Target: the HTH lysR-type domain-containing protein from Bacilli; this sequence may be one domain of it: MSLSKLEYFVSVAELSSFTQAAKRHYISQTAISQQIASLEKELSIKLFDRTVNPIKLTEAGAVFYKDVQAMLSQYQNAIKKRSISIKIKIAS

Binder: a nanobody (VHH), with residues in both chains numbered sequentially as shown: EVQLLESGGGLVQPGGSLRLSCAASGRPFSDYIMAWFRQAPGKERELVSEITVIGKAYYADSVKGRFTISRDNSKNTLYLQMNSLKPEDTAVYYCNAKLVEYGGYPDYWGQGTLVTVSS

Predicted complex (target, then binder):
Amino acid sequence: MSLSKLEYFVSVAELSSFTQAAKRHYISQTAISQQIASLEKELSIKLFDRTVNPIKLTEAGAVFYKDVQAMLSQYQNAIKKRSISIKIKIAS
Amino acid sequence: EVQLLESGGGLVQPGGSLRLSCAASGRPFSDYIMAWFRQAPGKERELVSEITVIGKAYYADSVKGRFTISRDNSKNTLYLQMNSLKPEDTAVYYCNAKLVEYGGYPDYWGQGTLVTVSS
């Protein structure tokens, strides 16, 4: 499970599009589709309904989206605190 | 049901700055992914910038480094600070709100505010 896979998942959910999420992250549509498929395999659940256009989250996908957003927020806060501490030590 | 009202558009010289605002009313603002879109005459509407519920910002390549999106959830207001404006930035700017939930919800759109960049 990589942080990048979670960020890709969030972007696909927000944009309802593998292509637009790939554009957001400067990777190919094929690469982001493979990363999402890998994530679904790791979790043993389907996160997206690919049978509709635009694509939609499954019910399990919507639950996971909420949890991933919370996790990413905590991770970003942790990195932010560490980066501030490093900058203060360097500047002093 | 969210209502969006943009303001802050106007006429500005190349190199100038403007700050757009989008006031939201209705449901809690903090649940929405907020965005600015723009549409130049004869062009399709394009995404300019987006800010997620956790405050992560994304920018179109054409505006990166010049525009800054921000949100103030306590005031239910979305902002776009536009610096180093170019004639190519001339467009009607639209506020957009999107909710990500199971079952889907429609996007909400403001009526737009005109930005003209001309010498």

Every structure and every verdict on binding below comes from computation; nothing here was measured.

## Mutant 1: CDR2 and Tyr102

Relative to the baseline, meaning the best design so far, Val53Trp/Ile54Tyr/Tyr58Phe/Tyr102Phe seems to disfavor complex formation with the target. In the baseline, Val53 packs against the target's Gln69, Ile54 against its Leu72 and Ser73, Tyr58 against its Arg24, and CDR3's Tyr102 against its Thr58 and Glu59. The mutant gets no reliable predicted placement for any of these. Two large rings at 53 and 54 may be too bulky, but the four swaps can't be separated. The baseline stays.

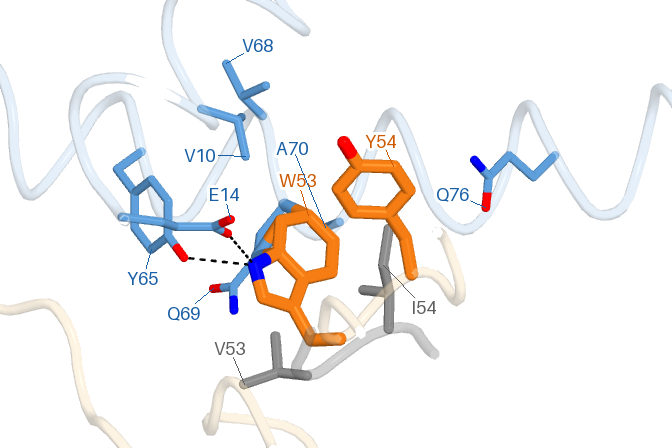
Close-up of Ile54Tyr and Val53Trp, with the old side chains gray, the new ones orange and target residues including Glu14, Tyr65, Gln69 and Gln76 blue. Here and below, any dashes link polar atoms that lie close in one sampled model; the description keeps to bonds found in a majority of the models.

## Mutant 2: Ile33 and Thr52

The Ile33Asn/Thr52Trp variant shows poorer predicted binding. Ile33, in CDR1, lies against the target's Glu14, and Thr52, in CDR2, only grazes that same residue. With both changed, the model can't place either side chain with confidence. Asn33 is polar where Ile33 was greasy, and Trp52 is far larger than Thr52; either could plausibly hurt. The baseline stays.

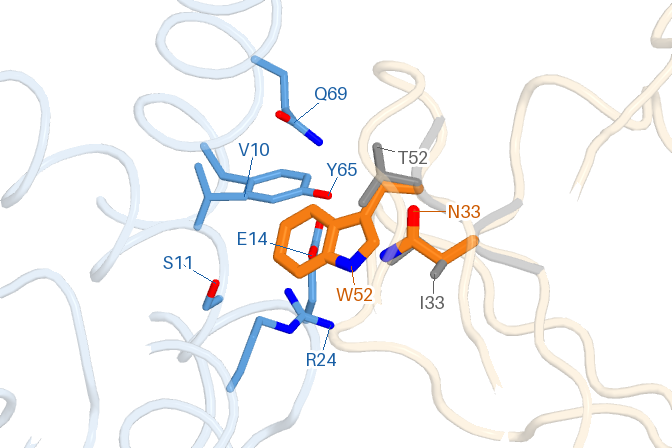
Close-up of Thr52Trp and Ile33Asn, the variant laid onto the earlier design's pose, with target residues including Glu14, Arg24 and Gln69.

## Mutant 3: one swap in CDR1, two in CDR2, one in CDR3

Ile33Tyr/Ile54Ser/Tyr58Trp/Val100Arg probably impairs binding, according to the model. The baseline's Ile33 and Val100 both pack on the target's Glu14, Val100 also reaching Tyr65, while Ile54 covers Leu72 and Ser73 and Tyr58 covers Arg24. None of the replacements has a dependable predicted position. Ser54 is probably too small and polar to stand in for Ile54, though nothing isolates its effect. The baseline stays.

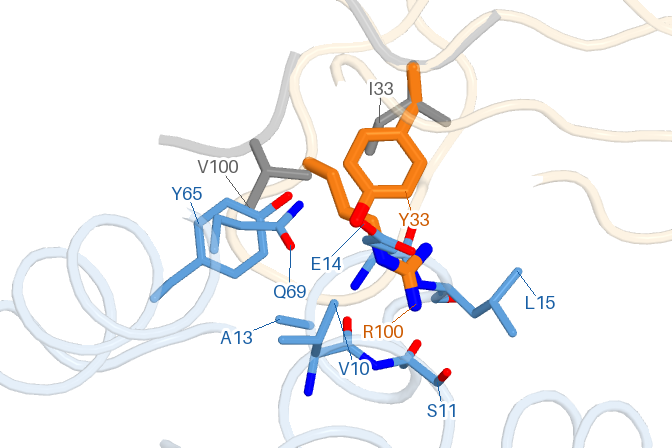
Close-up of Val100Arg and Ile33Tyr, the variant laid onto the earlier design's pose, with target residues including Ala13, Glu14, Tyr65 and Gln69.

## Mutant 4: Tyr105 in CDR3

Note on Tyr105Asn: predicted binding goes up. Tyr105 makes no lasting contact with the target. Asn105 hydrogen-bonds through its side chain to the backbone of the target's Ala13, and also bonds to Ser16. Nearby, the binder's Val100 now packs on Ala13 too. The likely reason is that a small polar side chain suits exposed polar groups here better than a bulky ring. This is a single swap, so the gain is its own, and the mutant becomes the baseline.

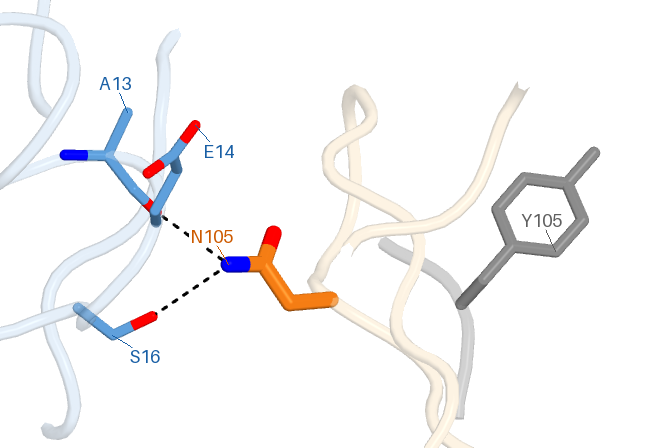
Close-up of Tyr105Asn, the old binder laid onto the new pose, with target residues Ala13, Glu14 and Ser16.

## Mutant 5: Ile33 and Glu101

Upon Ile33Leu/Glu101Gln, the complex with the target is predicted to form far more readily. Leu33 still packs on the target's Glu14, as Ile33 did. In CDR3, Glu101 had no steady partner, and Gln101 merely brushes the target's Leu57. Elsewhere, the binder's Glu50 no longer sits close to the like-charged Glu14. Removing a negative charge from the binder may help, but the contacts are too similar to explain so large a gain, or to divide it between the swaps. Both carry forward in the new baseline.

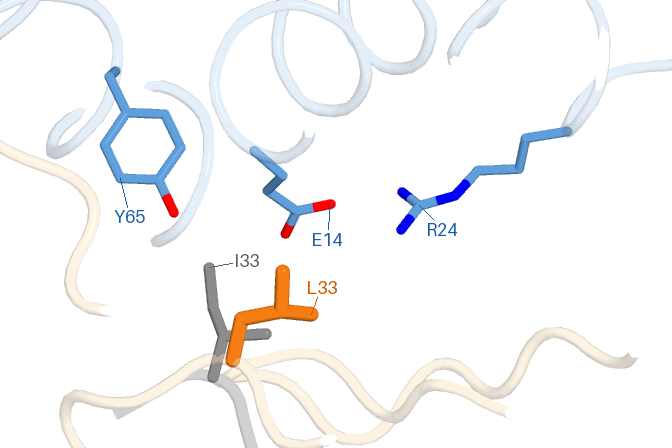
Close-up of Ile33Leu, with target residues Glu14, Arg24 and Tyr65.

## Mutant 6: Val53 in CDR2

Relative to the baseline, Val53Arg seems to disfavor complex formation with the target. Val53 packs on the target's Gln69; Arg53 only skims Gln69 and Tyr65. In this setting, the long charged side chain probably gives up snug contact without finding a charged partner in return. The baseline stays.

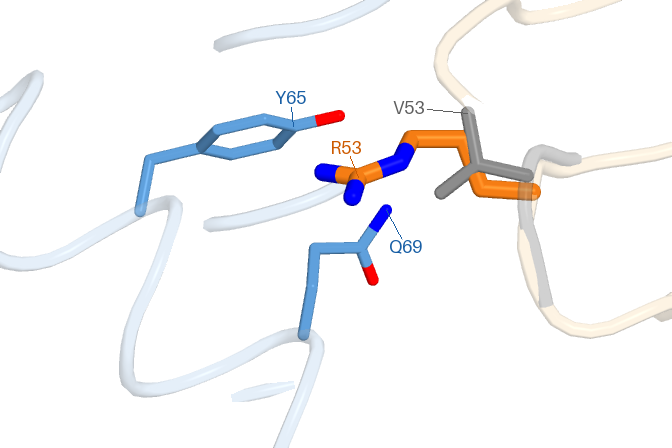
Close-up of Val53Arg, with target residues Tyr65 and Gln69.

## Mutant 7: Tyr59 and the tip of CDR3

The Tyr59Met/Tyr102Ile/Gly103Asp/Gly104Pro variant shows far poorer predicted binding. Tyr102 is the main contact among these, packing on the target's Thr58 and Glu59. Tyr59, in CDR2, grazes the target's Tyr26, and the two glycines graze its Lys56. None of the new residues can be placed with confidence. Losing the aromatic ring at 102 is a plausible cause, but four swaps together leave it unproven. The baseline stays.

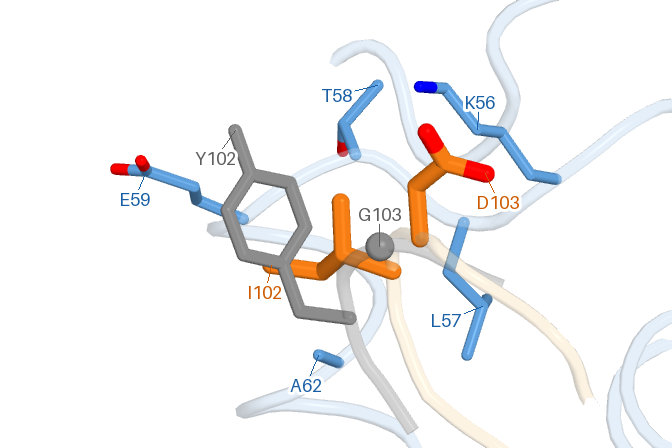
Close-up of Tyr102Ile and Gly103Asp, with target residues Lys56, Leu57, Thr58, Glu59 and Ala62.

## Mutant 8: Thr52 and Lys98

Thr52Asn/Lys98Tyr probably impairs binding, and by a wide margin in the model. Lys98, in CDR3, uses its side chain to hydrogen-bond to the backbone of the target's Glu14, which Thr52 lightly touches. Neither new residue has a trustworthy position. Tyr98 lacks the positive charge that suits an acidic neighbor, a likely part of the loss, though Asn52 came along with it. The baseline stays.

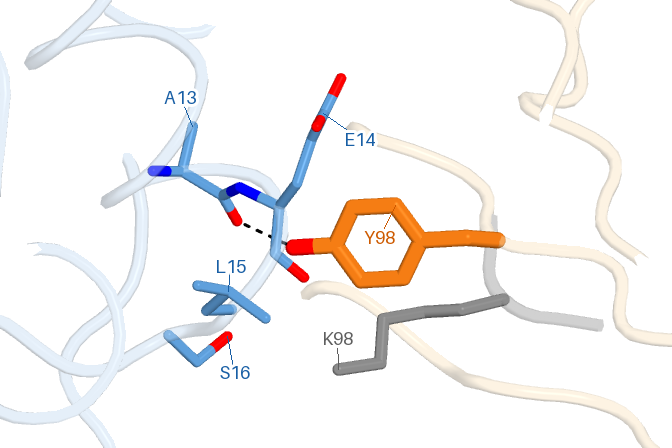
Close-up of Lys98Tyr, with target residues Ala13, Glu14, Leu15 and Ser16.

## Mutant 9: Ile54 and Tyr58

Note on Ile54Val/Tyr58Leu: predicted binding goes down sharply. In the current baseline, Ile54 packs on the target's Gln69, Leu72, Ser73 and Gln76; the shorter Val54 keeps only Leu72 and Ser73. Tyr58 packs on the target's Arg24, which Leu58 barely reaches. A hydrogen bond from the binder's Asp61 to the target's Tyr26 also disappears. Both swaps shrink a side chain, and the lost coverage probably matters, but their shares can't be told apart. The baseline stays.

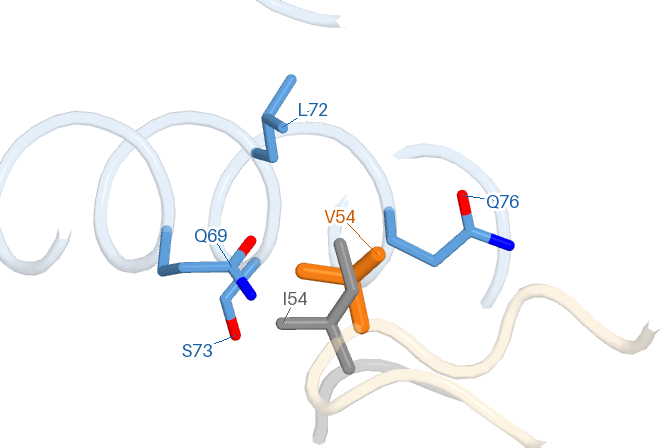
Close-up of Ile54Val, with target residues Gln69, Leu72, Ser73 and Gln76.

## Mutant 10: Tyr58 and Lys98

Upon Tyr58Arg/Lys98Asp, the complex with the target is predicted to form far less readily. Tyr58 packs on the target's Arg24, and Lys98 bonds to the backbone of its Glu14. The swaps bring positive toward positive at one site and negative toward negative at the other, so repulsion is a reasonable inference. The model commits to no position for either residue, and the baseline stays.

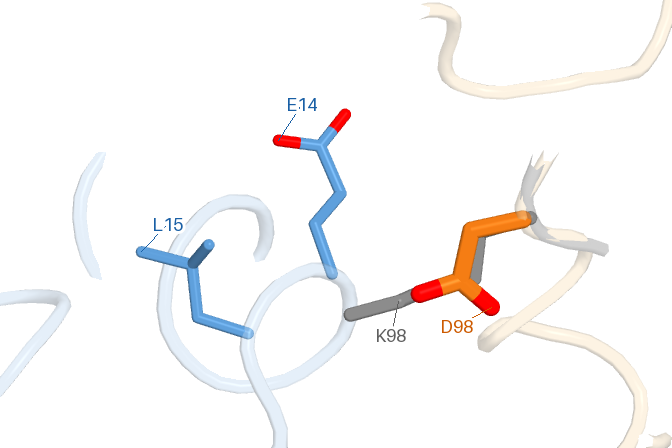
Close-up of Lys98Asp, the variant laid onto the earlier design's pose, with target residues Glu14 and Leu15.

## Mutant 11: Leu33, Val53, Ile54 and Pro106

Relative to the baseline, Leu33Val/Val53Arg/Ile54Arg/Pro106Lys seems to favor complex formation with the target. Val33 still packs on the target's Glu14, and Arg53 packs on Gln69, as Val53 did. Arg54 keeps Ile54's packing on Leu72 and Ser73, and adds a salt bridge to Glu7, a hydrogen bond to Gln69 and a backbone hydrogen bond to Gln76. Lys106, in CDR3, touches nothing steadily.

There are costs: the binder's Lys56 loses its salt bridge to Glu7, and Asp61 and Lys64 lose hydrogen bonds to Tyr26. Arg54's charge and reach probably outweigh them, though the swaps weren't separated. All four enter the new baseline.

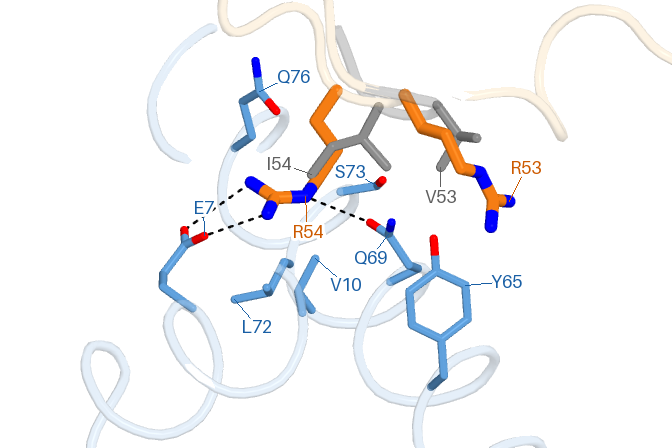
Close-up of Ile54Arg and Val53Arg, with target residues including Glu7, Gln69, Leu72, Ser73 and Gln76.

## Mutant 12: Arg53, Tyr58, Gln101 and Tyr102

The Arg53Asp/Tyr58Asp/Gln101Gly/Tyr102Met variant shows far poorer predicted binding. Before the swaps, Arg53 packs on the target's Gln69, Tyr58 on Arg24 and Tyr102 on Thr58 and Glu59, while Gln101 grazes Leu57 and Ala62. Afterwards, no position is predicted reliably. Asp58 could in principle attract Arg24, but that isn't enough here; losing two aromatic rings at once may be why. The baseline stays.

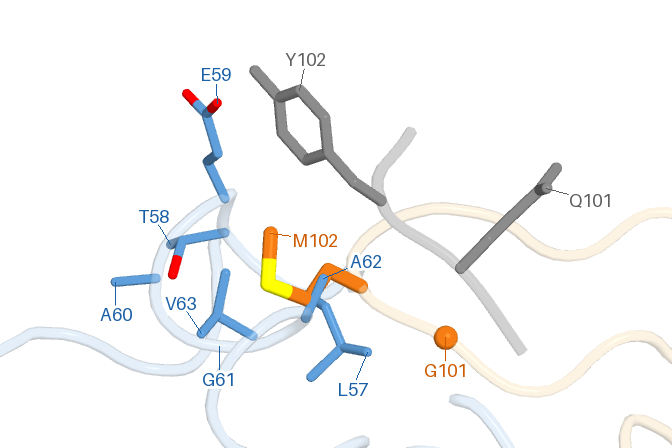
Close-up of Tyr102Met and Gln101Gly, the variant laid onto the earlier design's pose, with target residues including Leu57, Thr58, Glu59 and Ala62.

## Mutant 13: Gly103 and Gly104

Gly103Ser/Gly104Tyr probably impairs binding, the model suggests. Ser103 grazes the target's Lys56 and Leu57 just as Gly103 did. Tyr104 packs on the target's Pro54 and Lys56, where Gly104 only brushed Lys56. The contacts increase, so they don't explain the loss; added bulk in a glycine pair is one possibility. The baseline stays.

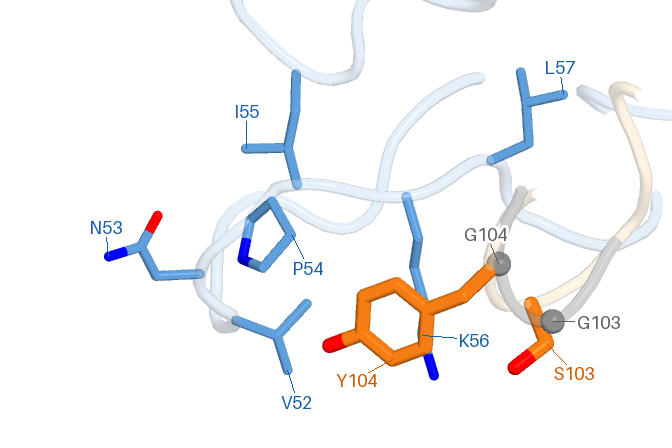
Close-up of Gly104Tyr and Gly103Ser, with target residues including Pro54, Lys56 and Leu57.

## Mutant 14: Lys98 and Gly103

Note on Lys98Trp/Gly103Leu: predicted binding goes down by a large margin. Lys98's side-chain bond to the backbone of the target's Glu14 is no longer seen, and neither new residue settles in the model. Trp98 is bulky and uncharged beside an acidic residue, which may account for much of this, but Leu103 also adds bulk. The baseline stays.

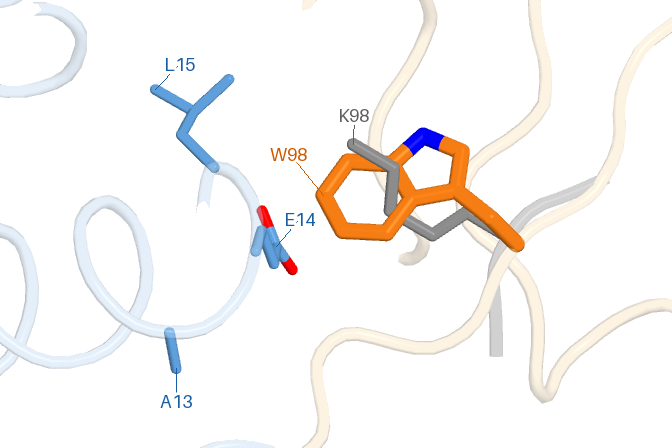
Close-up of Lys98Trp, the variant laid onto the earlier design's pose, with target residues Ala13, Glu14 and Leu15.

## Mutant 15: Tyr58 in CDR2

Upon Tyr58Phe, the complex with the target is predicted to form about as readily. Phe58 packs on the target's Arg24 just as Tyr58 does. The two differ only by a hydroxyl, so the ring is probably what counts. The baseline stays.

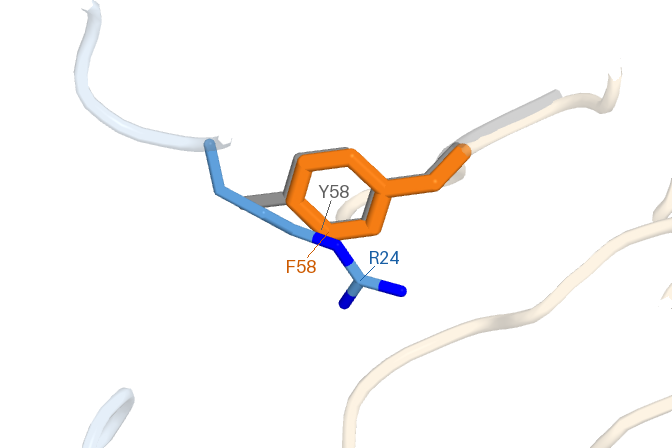
Close-up of Tyr58Phe, with target residue Arg24.

## Mutant 16: Val100 in CDR3

Relative to the baseline, Val100Ala seems to disfavor complex formation with the target. Val100 packs on the target's Ala13, Glu14 and Tyr65; the smaller Ala100 loses Ala13. Lys98 also drops its bond to Glu14's backbone. Arg53 gains a bond to Tyr65 and Asn105 one to Glu14's backbone, apparently without making up for the lost packing. The baseline stays.

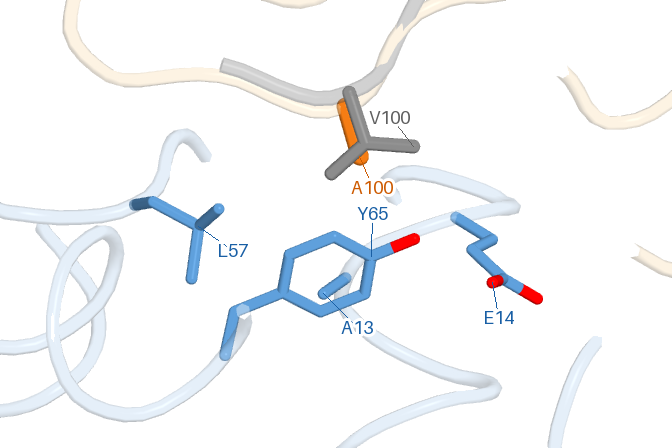
Close-up of Val100Ala, with target residues Ala13, Glu14, Leu57 and Tyr65.

## Mutant 17: Arg54, Tyr58, Lys98 and Tyr102

The Arg54Met/Tyr58Leu/Lys98Arg/Tyr102Lys variant shows far poorer predicted binding. Arg54's salt bridge to the target's Glu7 goes, and no replacement is confidently placed. Met54 can't carry that charge, and two aromatic rings vanish as well. Arg98 keeps its positive charge, yet that doesn't rescue the group. Individual effects remain unknown, and the baseline stays.

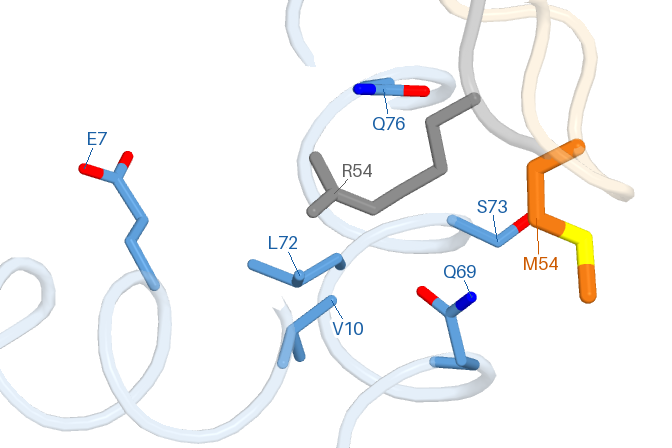
Close-up of Arg54Met, with target residues including Glu7, Gln69, Leu72, Ser73 and Gln76.

## The final design

The best design is therefore mutant 11, which also carries the swaps from mutants 4 and 5. It is predicted to bind far better than the starting nanobody: EVQLLESGGGLVQPGGSLRLSCAASGRPFSDYVMAWFRQAPGKERELVSEITRRGKAYYADSVKGRFTISRDNSKNTLYLQMNSLKPEDTAVYYCNAKLVQYGGNKDYWGQGTLVTVSS

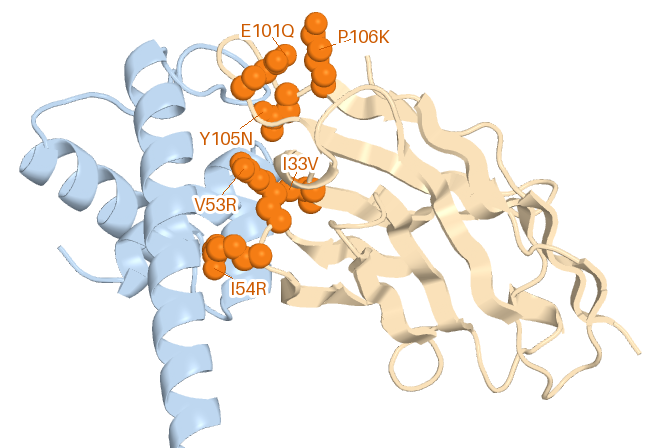
The whole final complex, with the target pale blue, the binder pale orange and the side chains that differ from the start shown as orange spheres.

## What this target wants from a binder

The predictions favor a binder that meets the target's Glu14 with a compact greasy side chain at 33, where Ile, Leu and Val all pack, and with Lys at 98. Every replacement of Lys98 fared far worse, though always alongside other swaps. Glu50, never varied, pairs with the target's Arg24.

At 54, a long side chain that covers Leu72 and Ser73 looks best, and Arg can also reach Glu7. Arg53 appears in the best design but lost to Val53 when tried alone earlier, so its value seems to depend on its surroundings.

Position 58 wants an aromatic ring over Arg24, with Tyr and Phe equivalent. Val100 should keep its size. Asn105 has the clearest support of any gain, bonding to Ala13's backbone and Ser16. Tyr102 looks worth keeping, although it was only ever changed in company.

What to avoid, on these predictions, is negative charge near Glu14, shrinking the side chains at 54 or 100, and adding bulk at Gly103 and Gly104, where the evidence is loosest.